A tryptophan, with its broad indole ring, sits on a helix at the heart of this binding site. The target is a Streptomyces protein containing a MarR-type helix-turn-helix domain, and its partner is a 64-residue minibinder. All structures and outcomes here are computed rather than measured, and real binding may differ.

Target sequence: MADATTIVPLNPDEEKFLRALGKVMALLPRVVDADMLEELPISSTEYTVLVHLSEAPHHQMRMSELANMCGLSLSGMTRVVNRLESQSLVTRQKSPEDGRAWLALLTNPGWKMLEQAWPTNLASVRRHIFSRLEGCDVAAAAEVLHRIAAP

Starting binder: MPGDEEVERLARALREAEDAYERRRALEQAFEELAERFSNKEIAEIFRRAAELAGVEQPFDSFL

In silico complex, binder last:
Amino acid sequence: MADATTIVPLNPDEEKFLRALGKVMALLPRVVDADMLEELPISSTEYTVLVHLSEAPHHQMRMSELANMCGLSLSGMTRVVNRLESQSLVTRQKSPEDGRAWLALLTNPGWKMLEQAWPTNLASVRRHIFSRLEGCDVAAAAEVLHRIAAP
Amino acid sequence: MPGDEEVERLARALREAEDAYERRRALEQAFEELAERFSNKEIAEIFRRAAELAGVEQPFDSFL
């Protein structure tokens, strides 16, 4: 790869990779959303938010941190959490450590939604990603994606 | 009852698992077997019944 201070056009392999990555980012969320919403009252993004909360200490997280993890603005995360809260899957409270920060908390109904939704999400991920990757080195691919997604 | 054999088999796998990783593996293997015969909703119910039968309150360590 060229020196970061030098402007060099993409070579053919780099262009092919970038175009493929762009297509994945555009299409994959839509097909997973469709599978989720066909059977469940939550989207793929909403499922992902619940997953992050389930993995957080005490099943709670600052709204700003949750937004960062999901690649959303704080206002975008607020809208998602509003929908989840309207379904009683999440609640919010002020941080006891910082009165200006808000925490999102996973409720027991939110945990039960995760349990109910897990087979549908797994089926969708298998269908749209891993069924297409027979023979591929998935571990190597994961490393590539990890390097790109690193802060 | 439909799924009773599958519930009992999964419950055994859940009881025999030594940790959360092995429980997740058992759920994934069960899903692969059940998906040809059962809807996702039915699979979720089989999982719930198996966890109850096995005495495992939180069989999931991750939902990804």
């Amino acid at each position: 790869m060229a020196d970061a201070t030098t402007i060099v056009p993409l070579n053919p392999d780099e262009e092919k990779f970038l175009r493929a990555l762009g297509k994945v980012m555009a299409l994959l969320p839509r097909v997973v959303d469709a599978d989720m919403l066909e059977e469940l009252p939550i989207s793929s993004t909403e499922y992902t938010v619940l997953v992050h909360l389930s993995e957080a200490p005490h099943h709670q997280m600052r709204m700003s941190e949750l937004a960062n993890m999901c690649g959303l603005s704080l206002s975008g995360m607020t809208r998602v959490v509003n929908r989840l809260e309207s379904q009683s899957l999440v609640t919010r409270q002020k941080s006891p450590e910082d009165g200006r920060a808000w925490l999102a908390l996973l409720t027991n109904p939110g945990w039960k939604m995760l349990e109910q939704a897990w087979p549908t999400n797994l089926a969708s991920v298998r269908r749209h990603i891993f069924s297409r990757l027979e023979g591929c080195d998935v571990a190597a691919a994961a490393e590539v994606l990890h390097r790109i997604a690193a802060p | 009852m439909p799924g009773d054999e599958e519930v009992e088999r999964l419950a055994r796998a859940l009881r025999e698992a030594e940790d959360a990783y092995e429980r997740r593996r058992a759920l994934e293997q069960a899903f692969e077997e059940l998906a040809e015969r059962f809807s996702n909703k039915e699979i979720a119910e089989i999982f719930r019944r198996a966890a109850e039968l096995a005495g495992v309150e939180q069989p999931f360590d991750s939902f990804l």

Every substitution is made in the binder, and each design is built from and compared with the best design so far, initially this one.

The binder's loop residue Phe63 lies against the target's Ser54, Trp111, Leu114, Glu115 and Trp118, with a backbone hydrogen bond to Tyr47. In which direction does Phe63→His push binding?

Prediction: Downward. Histidine cannot be placed reliably. Its smaller, more polar ring probably suits this largely nonpolar patch less well.

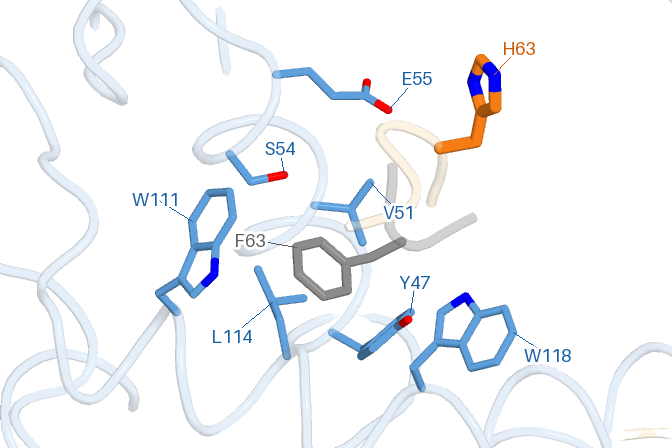
Phe63→His overlaid on the earlier pose, with the old side chain gray, the new one orange, and target residues including Trp111, Leu114 and Trp118 blue. Here and below, any dashes link polar atoms that lie close in one sampled model; the text follows the consensus of the predictions, so the two can differ.

Phe47, on the binder's third helix, rests against the target's Trp118. True or false: Phe47→Tyr weakens binding?

Prediction: True, it binds less well. The pose is uncertain, but the added hydroxyl may be costly to bury without a partner.

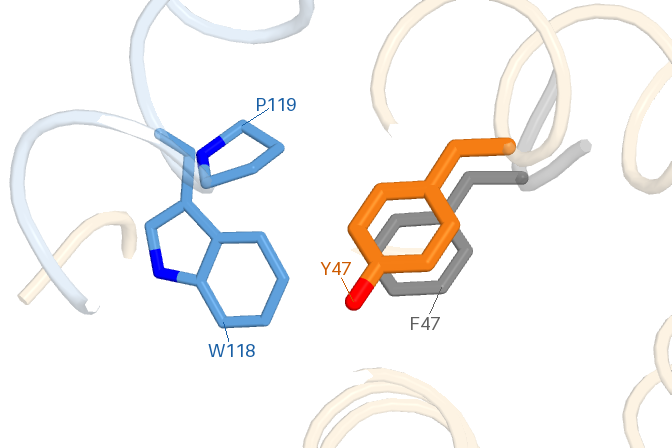
Phe47→Tyr beside the target's Trp118 and Pro119.

The binder's Glu32, on helix two, has no steady partner, while Asn40, on helix three, hydrogen-bonds to the target's Glu39 and touches Pro119 and Thr120. Is Glu32→Asn + Asn40→Glu likely to make the binder stickier?

Prediction: No, likely unchanged. The binder shifts, and Glu40 meets the target's Ala123, Ser124 and Arg127, hydrogen-bonding to the Ser124 backbone. Binder Glu28 gains a salt bridge to target Arg126. Lost Phe31 packing and repulsion between Glu40 and target Asp35 may cancel these gains.

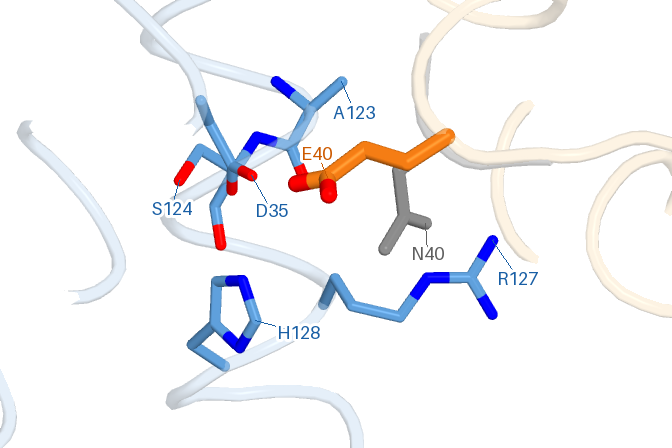
Asn40→Glu in the new pose, near the target's Asp35, Ser124 and Arg127.

The binder's loop residues Phe60 and Phe63 both cover the target's Glu115 and Trp118. Is Phe60→Tyr + Phe63→Glu neutral for binding?

Prediction: No, it is detrimental, and no dependable pose emerges. Putting a negative charge near target Glu115 is a plausible cause, though either substitution could contribute.

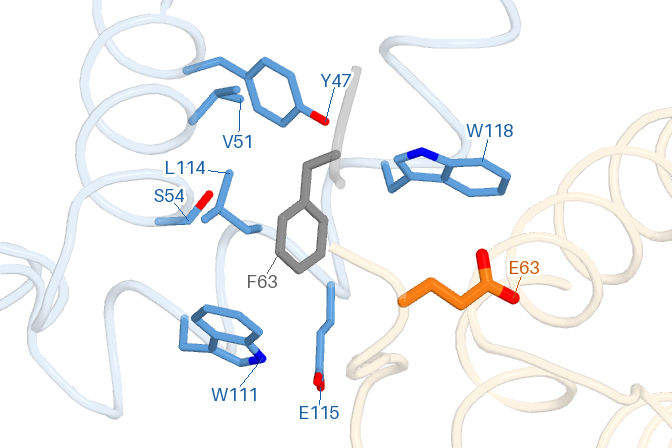
Phe63→Glu on the earlier pose, among the target's Leu114, Glu115 and Trp118.

Take Phe60 alone, against the target's Glu115 and Trp118. What does Phe60→Lys do to the interaction?

Prediction: It loosens it. The new contacts are unclear, but any attraction to Glu115 seems insufficient to replace an aromatic ring against Trp118.

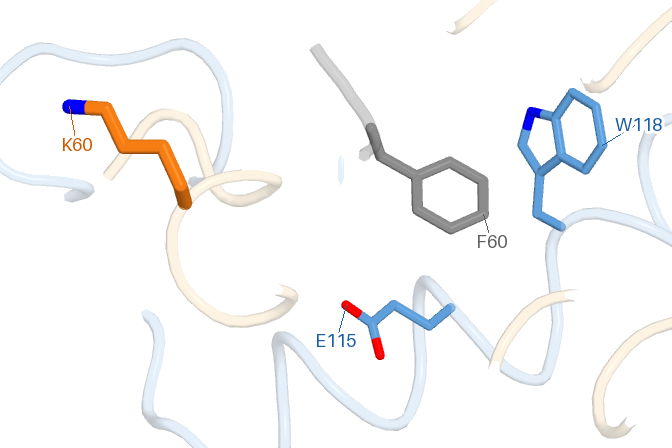
Phe60→Lys on the earlier pose, beside the target's Glu115 and Trp118.

The binder's Phe47 and Phe63 both touch the target's Trp118. What would you expect from Phe47→Leu + Phe63→Tyr?

Prediction: Expect weaker binding, with no trustworthy pose. Leucine offers less surface and tyrosine adds a polar group, and either might disturb the packing.

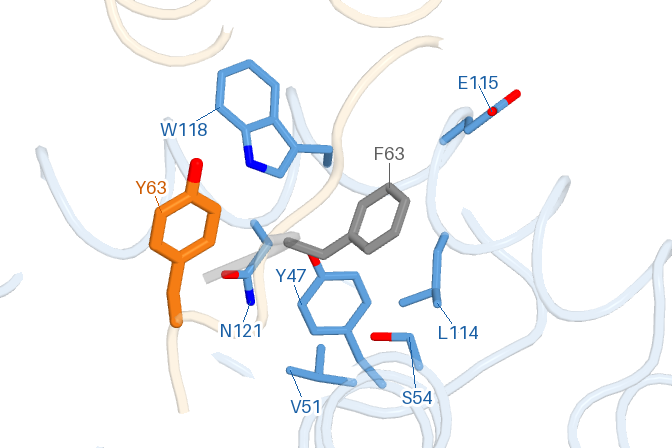
Phe63→Tyr on the earlier pose, near the target's Tyr47, Trp118 and Asn121.

Phe31, on binder helix two, covers the target's Pro119, Leu122 and Ala123, and Ile43, on helix three, also meets Pro119. Which way does Phe31→Met + Ile43→Tyr push binding?

Prediction: Downward. The geometry is unresolved. Removing one ring and adding another may spoil the fit around Pro119, but the two effects cannot be separated.

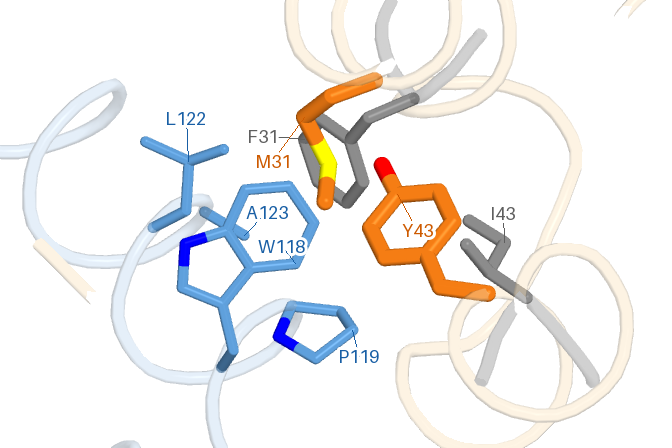
Phe31→Met + Ile43→Tyr around the target's Pro119, Leu122 and Ala123.

The binder's Glu32 makes no lasting target contact. True or false: with Glu32→Asn alone, the design binds less well?

Prediction: False; it binds about as well, although its placement is uncertain. An unengaged side chain presumably has little to lose.

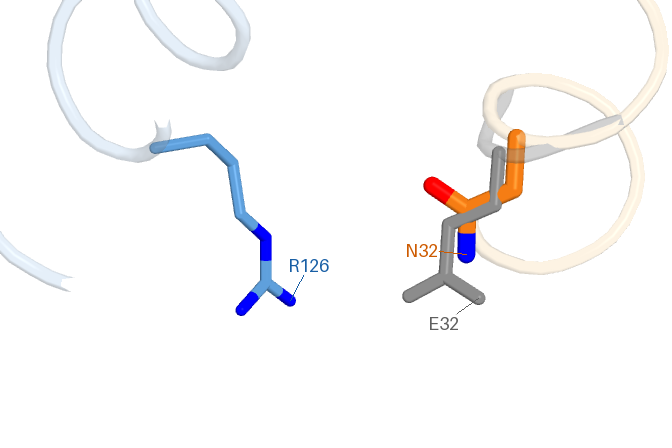
Glu32→Asn with the target's Arg126.

The binder's terminal Leu64 only grazes the target's Trp118. Is Leu64→Lys likely to make it stickier?

Prediction: No, likely unchanged. Lysine lies against the target's Val51, forms a salt bridge with Glu55 and makes a backbone hydrogen bond to Trp118. The cost of shedding water and ordering a flexible tail may offset these contacts.

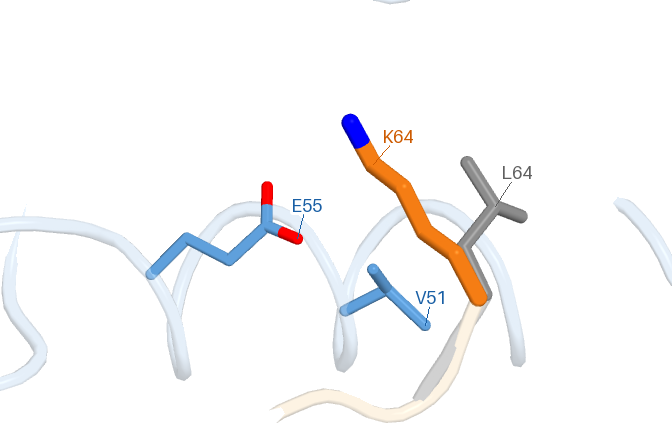
Leu64→Lys beside the target's Val51 and Glu55.

Return to the binder's Phe47, against target Trp118. Is Phe47→Met a neutral change?

Prediction: Yes, neutral, though the contacts cannot be assigned reliably. Since methionine is tolerated and tyrosine is not, nonpolar bulk may matter more here than aromaticity.

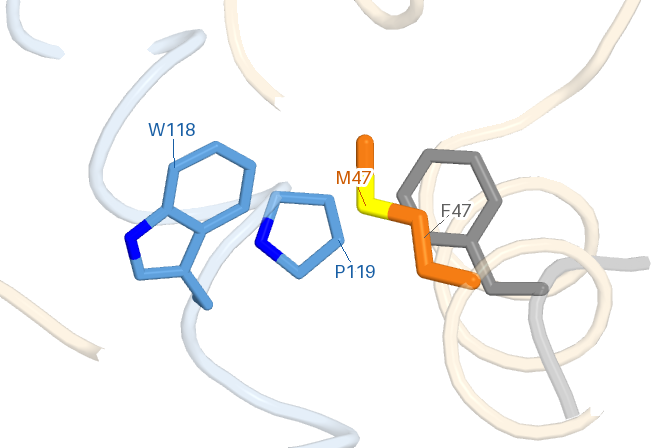
Phe47→Met beside the target's Trp118 and Pro119.

Gln58, in the binder's loop, leans on the target's Trp111. What does Gln58→Leu do to the interaction?

Prediction: It loosens it, leaving the pose in doubt. Branched leucine may lack the reach or polar tip that suits this position.

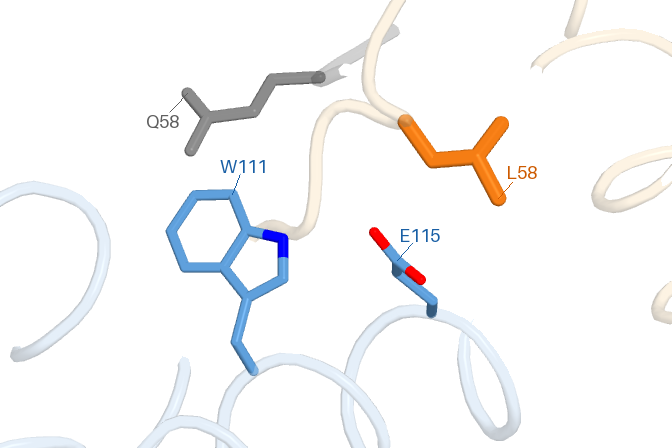
Gln58→Leu on the earlier pose, near the target's Trp111 and Glu115.

The binder's Asn40 hydrogen-bonds to the target's Glu39 and touches Pro119 and Thr120. What would you expect from Asn40→Trp?

Prediction: Expect roughly unchanged binding. The binder shifts, setting Trp40 against the target's Asp35 and Arg127 and pairing binder Lys41 with target Glu38. Phe31 loses the target's Pro119 and Leu122, so gains and losses seem to balance.

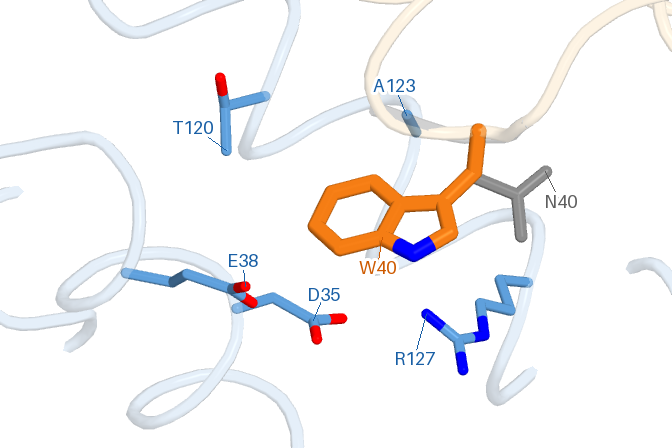
Asn40→Trp in the new pose, near the target's Asp35, Glu38 and Arg127.

The starting binder remains the best design so far, its Leu64 just brushing target Trp118. In which direction does Leu64→Thr push binding?

Prediction: Upward, by a large margin, and Thr64 is carried forward. It only skims the target's Val51 and Glu55, while Trp118 gains contact with binder Phe31 and loses Leu27. These contacts do not explain so large a gain, though a small polar residue may suit the chain end.

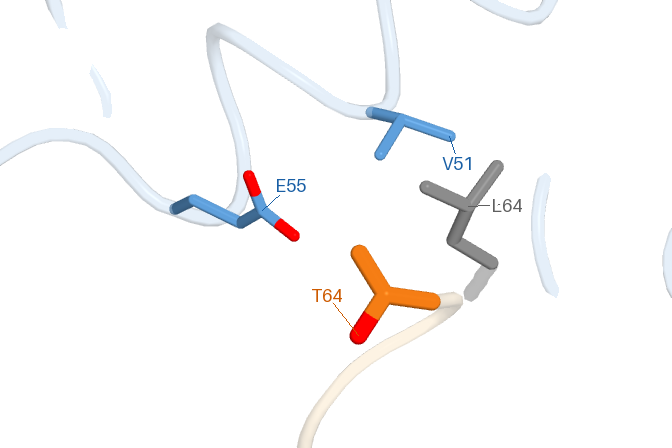
Leu64→Thr beside the target's Val51 and Glu55.

With Thr64 in place, binder Gln58 still rests on target Trp111. True or false: with Gln58→Leu, the binder falls short of the best design so far?

Prediction: True, it binds far less well, again without a reliable pose. Added hydrophobicity apparently cannot replace what glutamine provides.

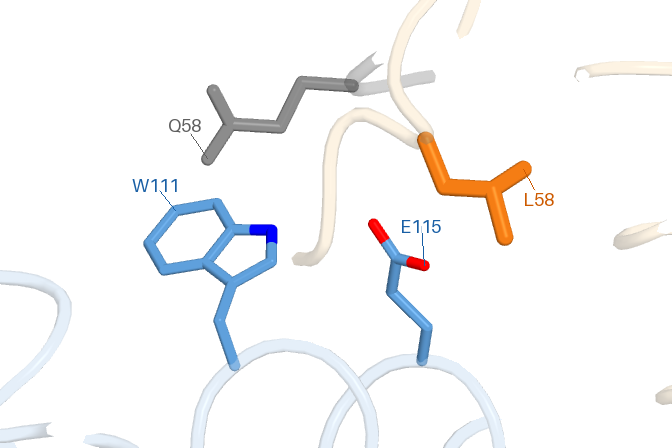
Gln58→Leu overlaid on the earlier pose, with the target's Trp111 and Glu115.

The binder's Phe47 now touches the target's Trp118 and Pro119, while Phe63 keeps its patch around Leu114. Is Phe47→Val + Phe63→Leu likely to make the binder stickier?

Prediction: No, likely far less sticky. No clear arrangement emerges. Both replacements are nonpolar but smaller, suggesting that one or both positions need more bulk.

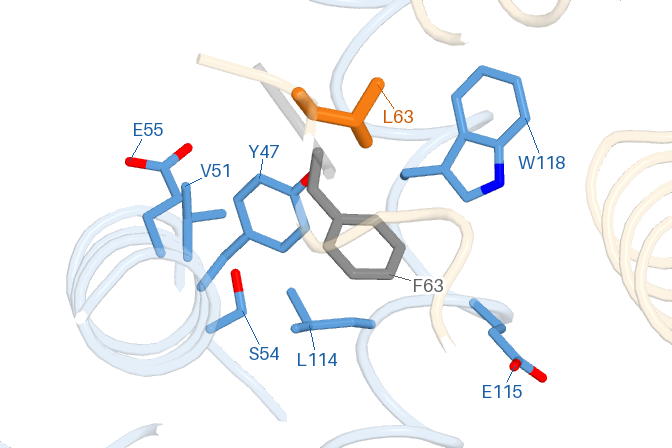
Phe63→Leu among the target's Val51, Leu114 and Trp118.

The binder's Ile43 meets target Pro119, and Phe63 lies against the target's Trp111, Leu114 and Trp118. Is Ile43→Gln + Phe63→Gln neutral?

Prediction: No, it is strongly detrimental. The contacts are uncertain, but polar amides are probably poor replacements at one or both nonpolar spots.

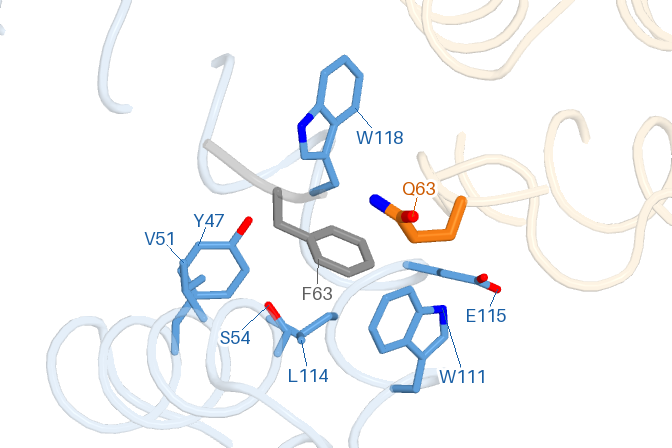
Phe63→Gln on the earlier pose, among the target's Trp111, Leu114 and Trp118.

The binder's Phe31 now spans the target's Trp118, Pro119, Leu122 and Ala123. What does Phe31→His do to the interaction?

Prediction: It loosens it greatly. Histidine keeps Pro119, Leu122 and Ala123 and hydrogen-bonds to the Pro119 backbone, but Trp118 passes back to binder Leu27. The hydrogen bond probably cannot repay the cost of burying a polar ring.

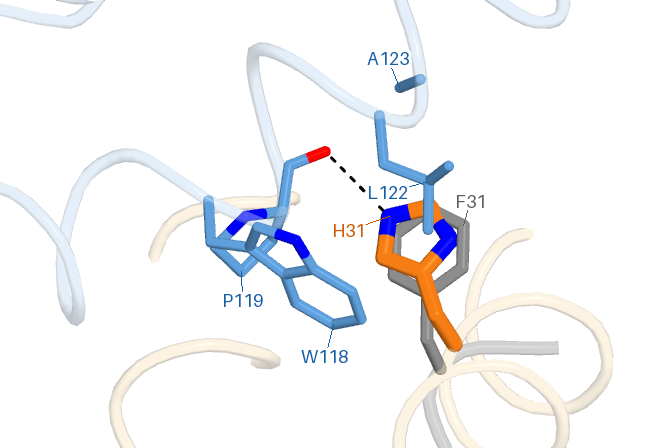
Phe31→His with the target's Trp118, Pro119, Leu122 and Ala123.

Leu27, on binder helix two, scarcely reaches target Trp118, and the loop's Asp61 only brushes target Trp111. What would you expect from Leu27→Phe + Asp61→Thr?

Prediction: Expect stronger binding, and both substitutions are kept. Phe27 settles against Trp118, while Thr61 hydrogen-bonds to that tryptophan and makes a backbone hydrogen bond to target Tyr47. The pose shifts: binder Gln58 and Pro59 reach Trp118 as Glu28 and Phe31 leave it, and Glu57 takes over at Trp111. A larger ring and a rearranged loop may both help, but neither substitution is tested alone.

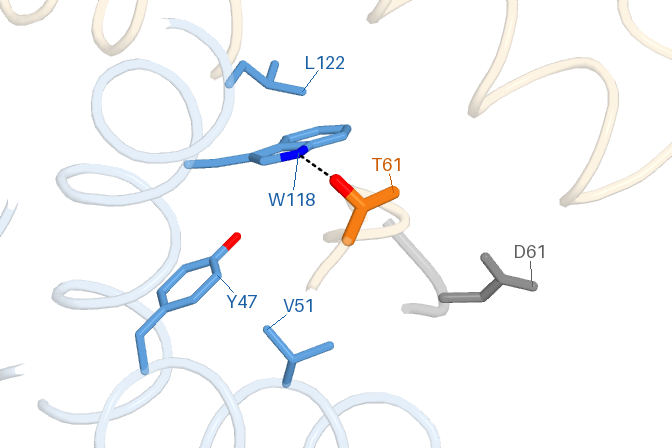
Asp61→Thr in the new pose, near the target's Tyr47, Val51 and Trp118.

The best design overall carries Leu27→Phe + Asp61→Thr + Leu64→Thr. It is predicted to bind far better than the start, with a confidently modelled interface.

Final binder: MPGDEEVERLARALREAEDAYERRRAFEQAFEELAERFSNKEIAEIFRRAAELAGVEQPFTSFT

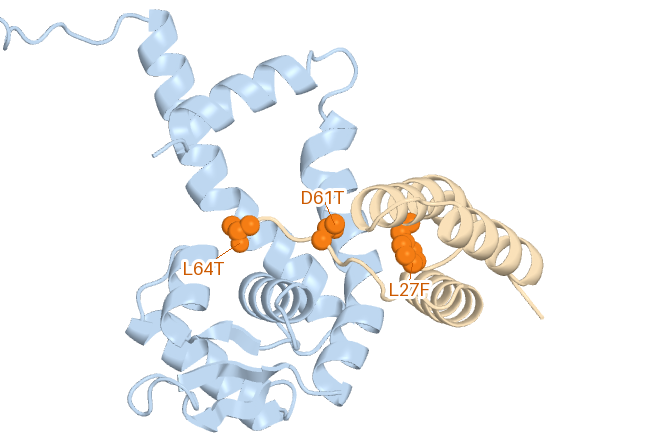
The final complex, with the target pale blue, the binder pale orange and side chains that differ from the start as orange spheres.

The predictions favor nonpolar cover for the target helix bearing Trp118, Pro119, Leu122 and Ala123, supplied by the binder's Phe27, Phe31, Ile43, Ala44 and Phe47. Position 31 prefers phenylalanine to histidine, and position 47 accepts phenylalanine or methionine. At the rim, binder Asn40 hydrogen-bonds to target Glu39 and Glu32 pairs with target Arg126, though both appear replaceable in the starting design.

In the binder's loop, the predictions favor phenylalanine at 60 and 63, glutamine at 58, and threonine at 64 and, together with Phe27, at 61. In the final model, Phe60 occupies the target patch around Trp111, Leu114 and Trp118, Phe63 moves to the target's Leu28, Val32 and Val125, and Thr64 hydrogen-bonds to target His52. The predictions argue against making the interface phenylalanines polar or charged, shrinking 47 and 63 together, placing leucine at 58, or assuming that an extra salt bridge or hydrogen bond brings tighter binding.